# Mutating a minibinder against a bacterial RNA methyltransferase

A phenylalanine sits on a helix of this bacterial RNA methyltransferase, between an isoleucine and a histidine on neighbouring turns, with acidic side chains nearby. A 72-residue minibinder was modelled against this patch. All structures and effects reported here came from prediction rather than measurement.

Target: MRKLKITEIQRLSVETFRQFNKLPIVVLLDDIRSMNNVGSILRTADAFRLEAVLLCGITACPPHPDIHKTALGAEDSVCWEKITDPHEAVFRYIEKGYRICALEQAEGSLLLQDLNAQRGKGYVLILGNEVFGVKQSLIDLCDCCLEIPQFGTKHSLNVSVAAGMAIWQMAVPLLPSLAY

Starting binder: MRELVEALARRIDRAPPPEALEIAIRLRGLFRQARARKAAGGPDPAEDARLMRRIRRAVPRFRDRVWPGSRR

Here is the predicted structure of the unmutated complex.
């Protein structure tokens, strides 16, 4: 096995990215406090051509230096929208027929590894505040809660790390729809 | 379930915005219950489908009242 050089790796320009097909996955940030987490999530959304990132409530939006530190320009390619009320965002996608999922430990949750996203279906993934998690009123709108099983000494993962795991799991069955 | 769905669907049209949102959240929960009963082969799948349609029609109408000018 040989490590590829950067010149051998194909990547889209920002302008081209805007015109290419996207996975029907929308990430909703419910009161995310850390701009470093926002930027990391934007970079992940770029990598998998997600449809949009919704910056809800207190979640900061670009331009911001601390978002740029982790997004590294992804804030210029990814479709993002500031929405004051996350319930408005959720009802918009309910009306579009998207399935609404929260990344949260909740009664009757689905283990993340058991999620199998269906081609032809849209998804909203709700990520919650670093301290308080996802608002209960948003969980009440969800079709399911996704839980990452944990066996260590802490109760939670960093939200951007958890987001990466969930986005990957959700995107995997849909990746063949992405092409250059 | 039917009586509650009809009461909430009628109330949501008149409710002030904060109450209309709470009613919409409750109606979404009832929609999921009807869908689950229908999928599980409950005694009256046609009724469950009717309730789902009733809720589907009621919930989008409140959005224009609660969030005027919102993006579609």
């Amino acid at each position: 096995m040989r490590k590829l050089k950067i010149t051998e790796i194909q990547r889209l320009s920002v302008e081209t990215f805007r015109q290419f097909n996207k996975l029907p996955i929308v990430v909703l940030l419910d009161d995310i406090r850390s701009m470093n987490n926002v930027g990391s999530i934007l970079r992940t959304a770029d990598a998998f051509r997600l449809e949009a990132v919704l910056l809800c409530g207190i979640t900061a939006c670009p331009p911001h230096p601390d978002i740029h530190k982790t997004a590294l320009g992804a804030e210029d390619s990814v479709c993002w929208e500031k929405i004051t009320d996350p319930h408005e965002a959720v009802f918009r996608y309910i009306e579009k027929g998207y399935r609404i999922c929260a990344l949260e430990q909740a009664e009757g949750s689905l283990l993340l590894q058991d999620l199998n996203a269906q081609r032809g279906k849209g998804y909203v993934l709700i990520l919650g505040n670093e301290v308080f998690g996802v608002k209960q009123s948003l969980i009440d709108l969800c079709d399911c809660c996704l839980e990452i099983p944990q066996f260590g000494t802490k109760h939670s993962l960093n939200v951007s790390v958890a987001a990466g795991m969930a986005i990957w799991q959700m995107a995997v069955p849909l990746l063949p729809s992405l092409a250059y | 379930m039917r009586e509650l769905v009809e009461a909430l669907a009628r109330r949501i049209d008149r409710a002030p915005p904060p109450e209309a949102l709470e009613i919409a959240i409750r109606l979404r929960g009832l929609f999921r219950q009807a869908r689950a009963r229908k999928a599980a082969g409950g005694p009256d799948p046609a009724e469950d489908a009717r309730l789902m349609r009733r809720i589907r029609r009621a919930v989008p109408r409140f959005r224009d009242r609660v969030w005027p000018g919102s993006r579609r």

The binder faced the target's Phe91 and its surroundings with its second and third helices and its tail. Each mutant was built on the best design so far, called the reference, and compared with it. Mutated residues always belong to the binder, and the residues they contact to the target.

## Arginine 28 to tryptophan

Arg28, on the second helix, lay against the target's Ile94 and Leu141 and formed a salt bridge with Asp143. With tryptophan here, the predicted association seemed to improve. Trp28 gave up the salt bridge but kept both hydrophobic partners, which probably suited its broad ring. This mutant became the reference.

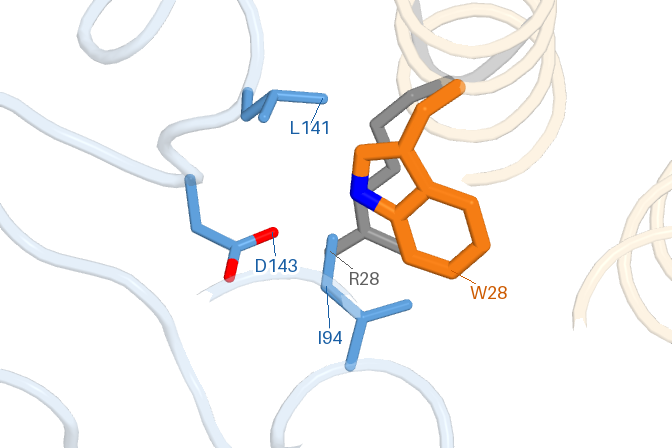
Arginine 28 to tryptophan beside Ile94, Leu141 and Asp143, with the old side chain gray, the new one orange and target residues blue. Each close-up shows one of several predicted models, with close polar atoms joined by dashes; the discussion ignores those that don't recur across predictions.

## Tryptophan 28 to phenylalanine

Trp28 rested on Ile94 and Leu141. Introducing phenylalanine sharply lowered predicted binding. Phe28 touched the same pair, although the binder's Arg32 lost contact with Asp143. The smaller ring may have covered the patch less well. Trp28 stayed.

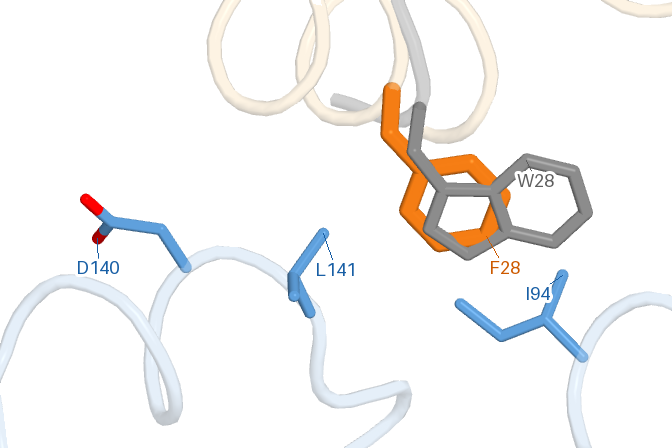
Tryptophan 28 to phenylalanine, with the target's Ile94, Asp140 and Leu141.

## Isoleucine 25 to tryptophan, proline 60 to asparagine

Ile25 touched Leu141, and Pro60, on the third helix, touched Glu95. In the model, these mutations left the binder far worse at binding. No reliable pose emerged. Crowding at position 25 was plausible, but the two effects could not be separated.

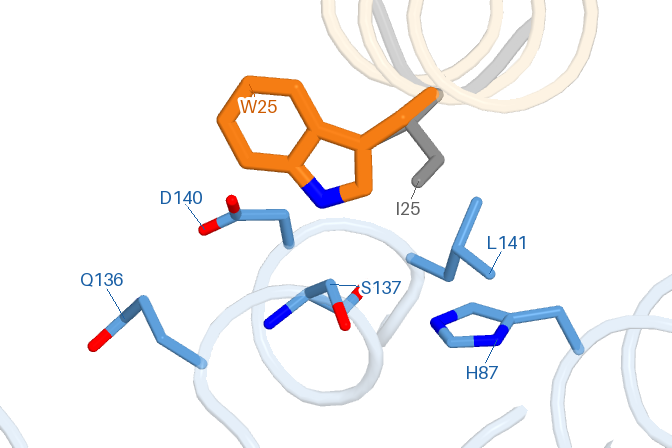
Isoleucine 25 to tryptophan, overlaid on the reference pose, near the target's His87, Gln136, Ser137, Asp140 and Leu141.

## Alanine 24 to serine, arginine 35 to lysine, arginine 63 to valine

Ala24 touched Phe91, and Arg35 paired with Asp143. Arg63 lay along Phe91 and Arg92 and formed a salt bridge with Glu95. For this mutant, predicted binding deteriorated. Ser24 and Val63 still met Phe91, but both of those salt bridges disappeared, a possible cost even though the binder's Arg71 picked up Glu95.

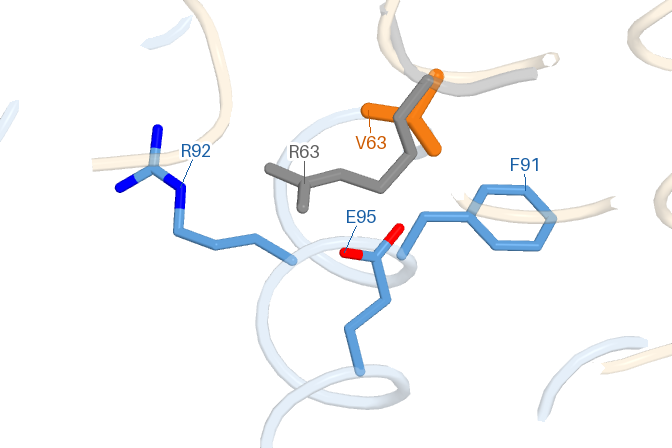
Arginine 63 to valine, with the target's Phe91, Arg92 and Glu95.

## Isoleucine 12 to valine, tryptophan 67 to tyrosine

Ile12, on the first helix, had no steady target contact. Trp67, in the tail, hydrogen-bonded to Asp85 and touched His87, Glu88 and Phe91. The resulting mutant was a tighter predicted binder than the reference. Tyr67 kept Asp85 and Glu88, while Val12 made no lasting contact. A hydroxyl-bearing ring may have suited this acidic edge, although neither mutation was tested alone. Both were carried forward.

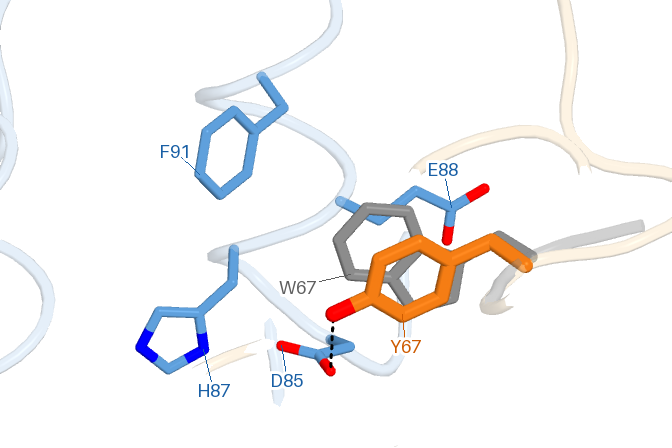
Tryptophan 67 to tyrosine, with the target's Asp85, His87, Glu88 and Phe91.

## Alanine 24 to valine, arginine 32 to valine, tyrosine 67 to lysine

Ala24 met Phe91, Arg32 hydrogen-bonded to the backbone of Asp140 and Cys142, and Tyr67 bonded to Asp85. The binder bearing these mutations fell far below the reference in the prediction. Its pose shifted: Val24 stayed on Phe91, Val32 lay against Ile94, Leu141 and Asp143, and Lys67 disengaged. Valine's side chain cannot donate hydrogen bonds, which may have contributed.

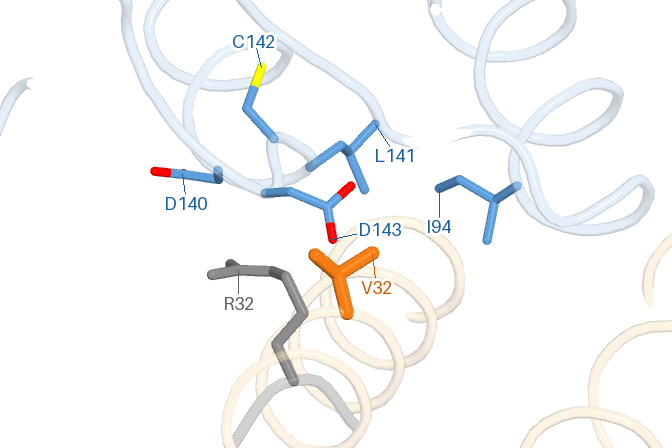
Arginine 32 to valine, with the target's Ile94 and Asp140 through Asp143.

## Leucine 21 to phenylalanine

Leu21, on the second helix, rested on His87. With phenylalanine, the modelled association seemed to deteriorate greatly. Phe21 reached both His87 and Phe91, while the binder's Arg71 traded Glu81 for Glu95. The contacts offered no clear explanation, showing that an extra contact need not help.

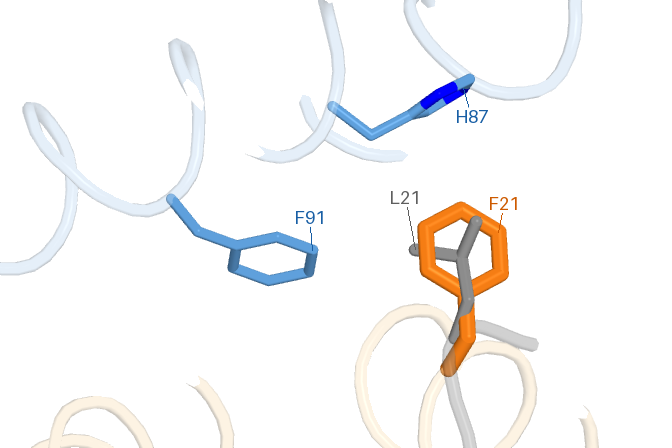
Leucine 21 to phenylalanine, with the target's His87 and Phe91.

## Arginine 32 to lysine, arginine 63 to threonine

Arg32 held the backbone of Asp140 and Cys142, while Arg63 spanned Phe91, Arg92 and Glu95. Introducing lysine and threonine lowered predicted binding steeply. Thr63 lost its partners and the binder shifted, with Lys32 bonding to Asp143 and the Leu141 backbone. The binder's Trp28 left Leu141 and its Arg35 left Asp143, so the new pose probably fitted less well.

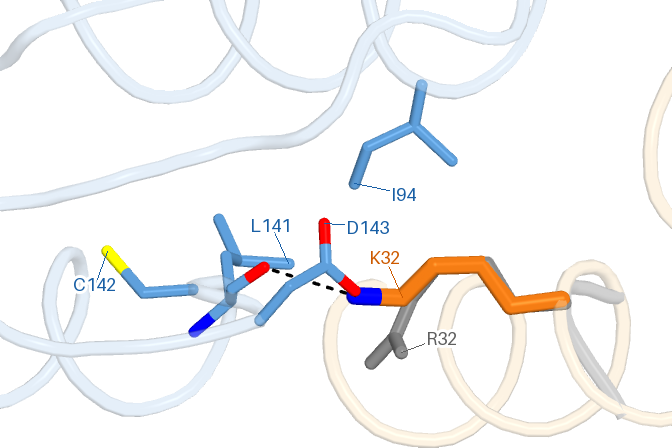
Arginine 32 to lysine, with the old binder overlaid on the new pose, beside the target's Ile94 and Leu141 through Asp143.

## Arginine 32 to lysine, alanine 34 to leucine

Arg32 had its two backbone partners, whereas nearby Ala34 had no steady target contact. In the model, this pair left the binder much worse at binding. Leu34 found no partner, yet a similar shift drew Lys32 to Asp143 and Trp28 off Leu141. Any effect of Leu34 was presumably indirect.

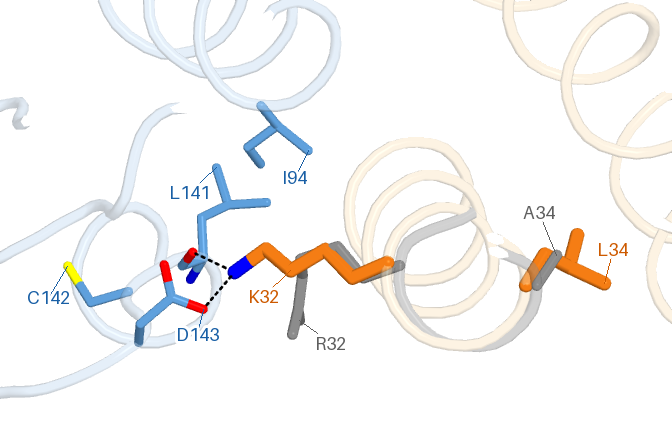
Arginine 32 to lysine and alanine 34 to leucine, with the old binder overlaid on the new pose, near the target's Ile94 and Leu141 through Asp143.

## Arginine 32 to glutamine, arginine 71 to tyrosine

Arg32 bonded to Asp140 and Cys142, and Arg71, in the tail, formed a salt bridge with Glu81. For this mutant, predicted binding deteriorated severely. Gln32 bonded instead to the backbone of Leu141 and Cys142, and Tyr71 lost touch with the target. Removing two positive charges near acidic residues may have been costly.

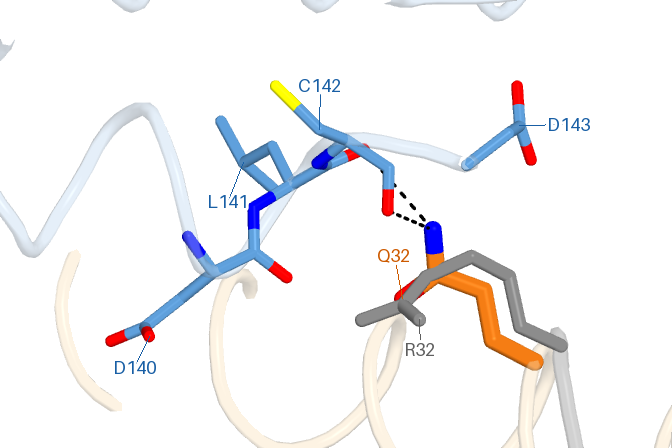
Arginine 32 to glutamine, with the target's Asp140 through Asp143.

## Arginine 32 to glutamine, phenylalanine 62 to alanine

Alongside Arg32's backbone bonds, this mutant altered Phe62, which leaned on Phe91 from the third helix. It was a far looser predicted binder than the reference. Gln32 again bonded to Leu141 and Cys142, while Ala62 fell short of Phe91. The lost charge, the lost ring or both could have been responsible.

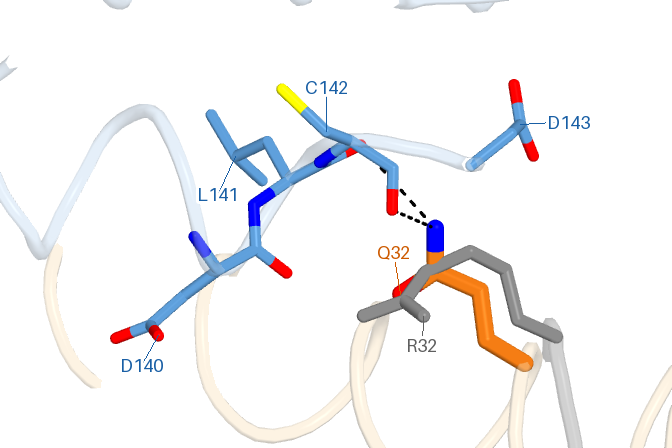
Arginine 32 to glutamine beside the target's Asp140 through Asp143.

## Isoleucine 25 to leucine, arginine 35 to lysine, arginine 71 to tyrosine

Ile25 now touched Phe91, Asp140 and Leu141, while Arg35 and Arg71 paired with Asp143 and Glu81. The binder bearing these mutations greatly underperformed the reference in the model. Its placement was too uncertain to read contacts from, so even the conservative-looking leucine could be neither blamed nor cleared.

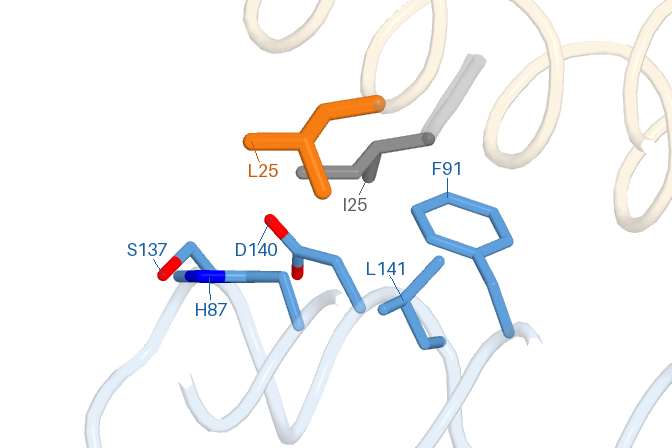
Isoleucine 25 to leucine, with the target's His87, Phe91, Ser137, Asp140 and Leu141.

## Valine 59 to isoleucine, arginine 63 to tyrosine, glycine 69 to glutamate

Val59 and Arg63 both met Glu95, and Gly69 had no steady target contact. With these mutations, the predicted association seemed to deteriorate drastically. The model settled on no dependable pose. Removing a positive charge and adding a negative one may have clashed with this acidic surface.

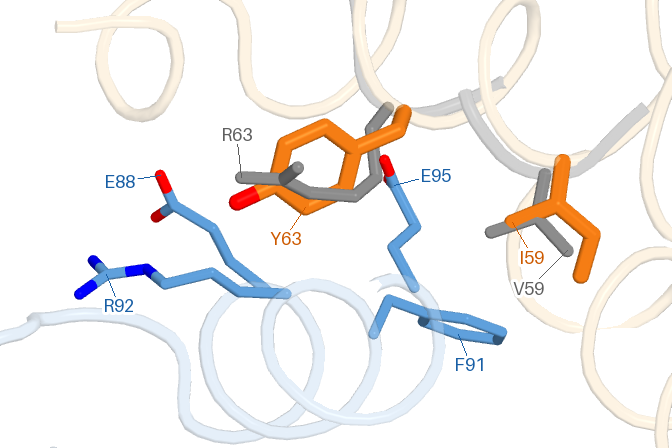
Arginine 63 to tyrosine and valine 59 to isoleucine, overlaid on the reference pose, near the target's Glu88, Phe91, Arg92 and Glu95.

## Arginine 32 to lysine

Arg32, bonded to the backbone of Asp140 and Cys142, was now mutated alone. Introducing lysine left predicted binding essentially intact. Lys32 kept both backbone partners, as another positively charged donor might. Lysine alone therefore did not explain the earlier shifts. The reference kept Arg32.

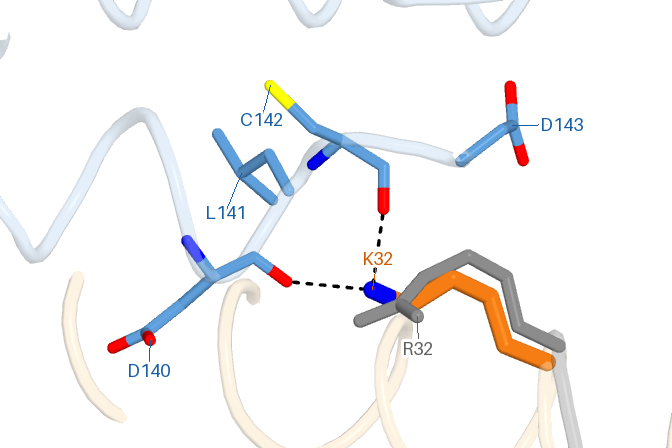
Arginine 32 to lysine, with the target's Asp140 through Asp143.

## Isoleucine 25 to tyrosine

Ile25 sat among Phe91, Asp140 and Leu141. In the model, tyrosine left the binder far worse at binding. No trustworthy pose remained, suggesting that this spot had little room for a large ring.

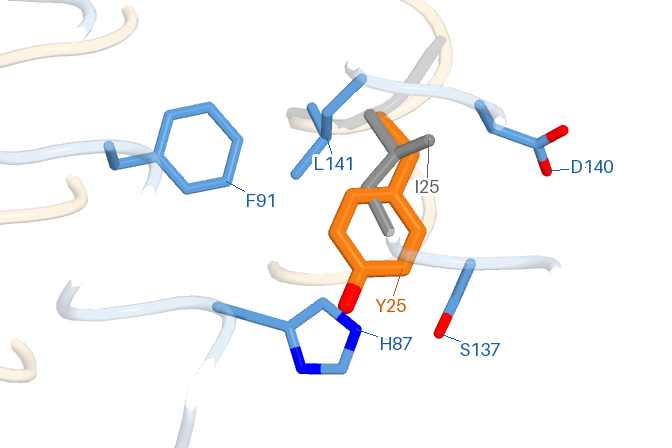
Isoleucine 25 to tyrosine, overlaid on the reference pose, near the target's His87, Phe91, Ser137, Asp140 and Leu141.

## Alanine 24 to tyrosine, arginine 32 to lysine

Ala24 lay against Phe91, and Arg32 held the Asp140 and Cys142 backbone. For this mutant, predicted binding deteriorated sharply. Tyr24 still touched Phe91, but the binder shifted, with Lys32 moving to Asp143 and Trp28 leaving Leu141. Since lysine alone was tolerated, the added bulk at position 24 was the likelier cause.

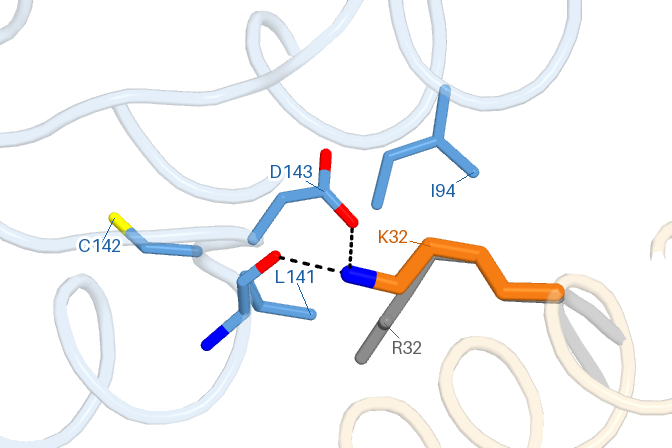
Arginine 32 to lysine, with the old binder overlaid on the new pose, near the target's Ile94 and Leu141 through Asp143.

## Arginine 32 to lysine, arginine 37 to glutamate, proline 60 to arginine

Arg32 had its backbone bonds, Arg37 had no steady target contact, and Pro60 touched Glu95. The resulting mutant was a tighter predicted binder than the reference. Lys32 kept the bonds, Glu37 stayed uninvolved, and Arg60 took over the Glu95 salt bridge from Arg63. That pairing, or removing a proline from a helix, may have helped, but neither Arg60 nor Glu37 was tested alone. All three mutations were kept.

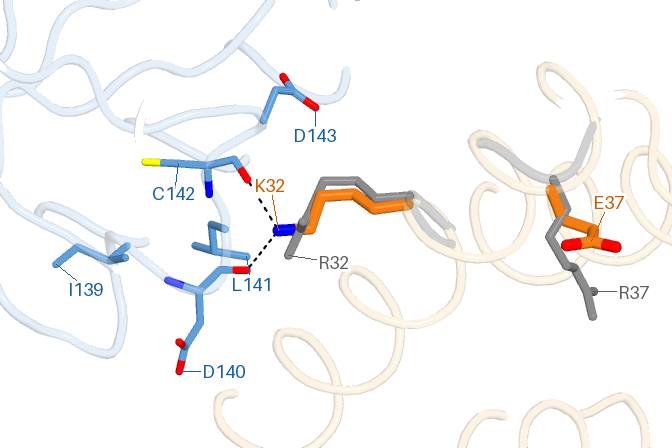
Arginine 32 to lysine and arginine 37 to glutamate, with the target's Ile139 through Asp143.

## What the predictions favor

That last mutant was the best overall, with a confidently modelled interface and far better predicted binding than the start. It carried Val12, Trp28, Lys32, Glu37, Arg60 and Tyr67.

Final binder: MRELVEALARRVDRAPPPEALEIAIRLWGLFKQARAEKAAGGPDPAEDARLMRRIRRAVRRFRDRVYPGSRR

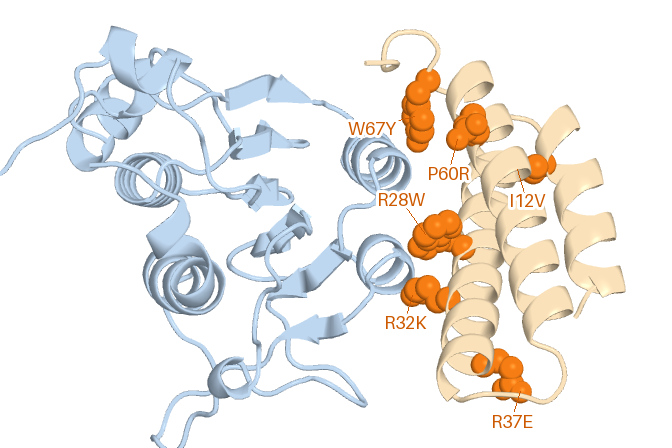
The final complex, with the target pale blue, the binder pale orange and side chains differing from the start as orange spheres.

The predictions favored a closely fitted hydrophobic centre. Tryptophan at binder position 28, over the target's Ile94 and Leu141, had the clearest support. Leucine at 21 and isoleucine at 25 fared better than the aromatic replacements tried. A small Ala24, together with Val59, Phe62 and Arg63, surrounded the target's Phe91.

Around that centre, the best design offered lysine at 32, where arginine also served, to the target's Asp140 and Cys142 backbone. It placed arginines at 35 and 60 against Asp143 and Glu95, and tyrosine at 67 against Asp85, although the evidence for these came from combined mutations. The predictions argued against added bulk at 21, 24 and 25, a smaller ring at 28 and, less certainly, uncharged replacements at 32 and 63.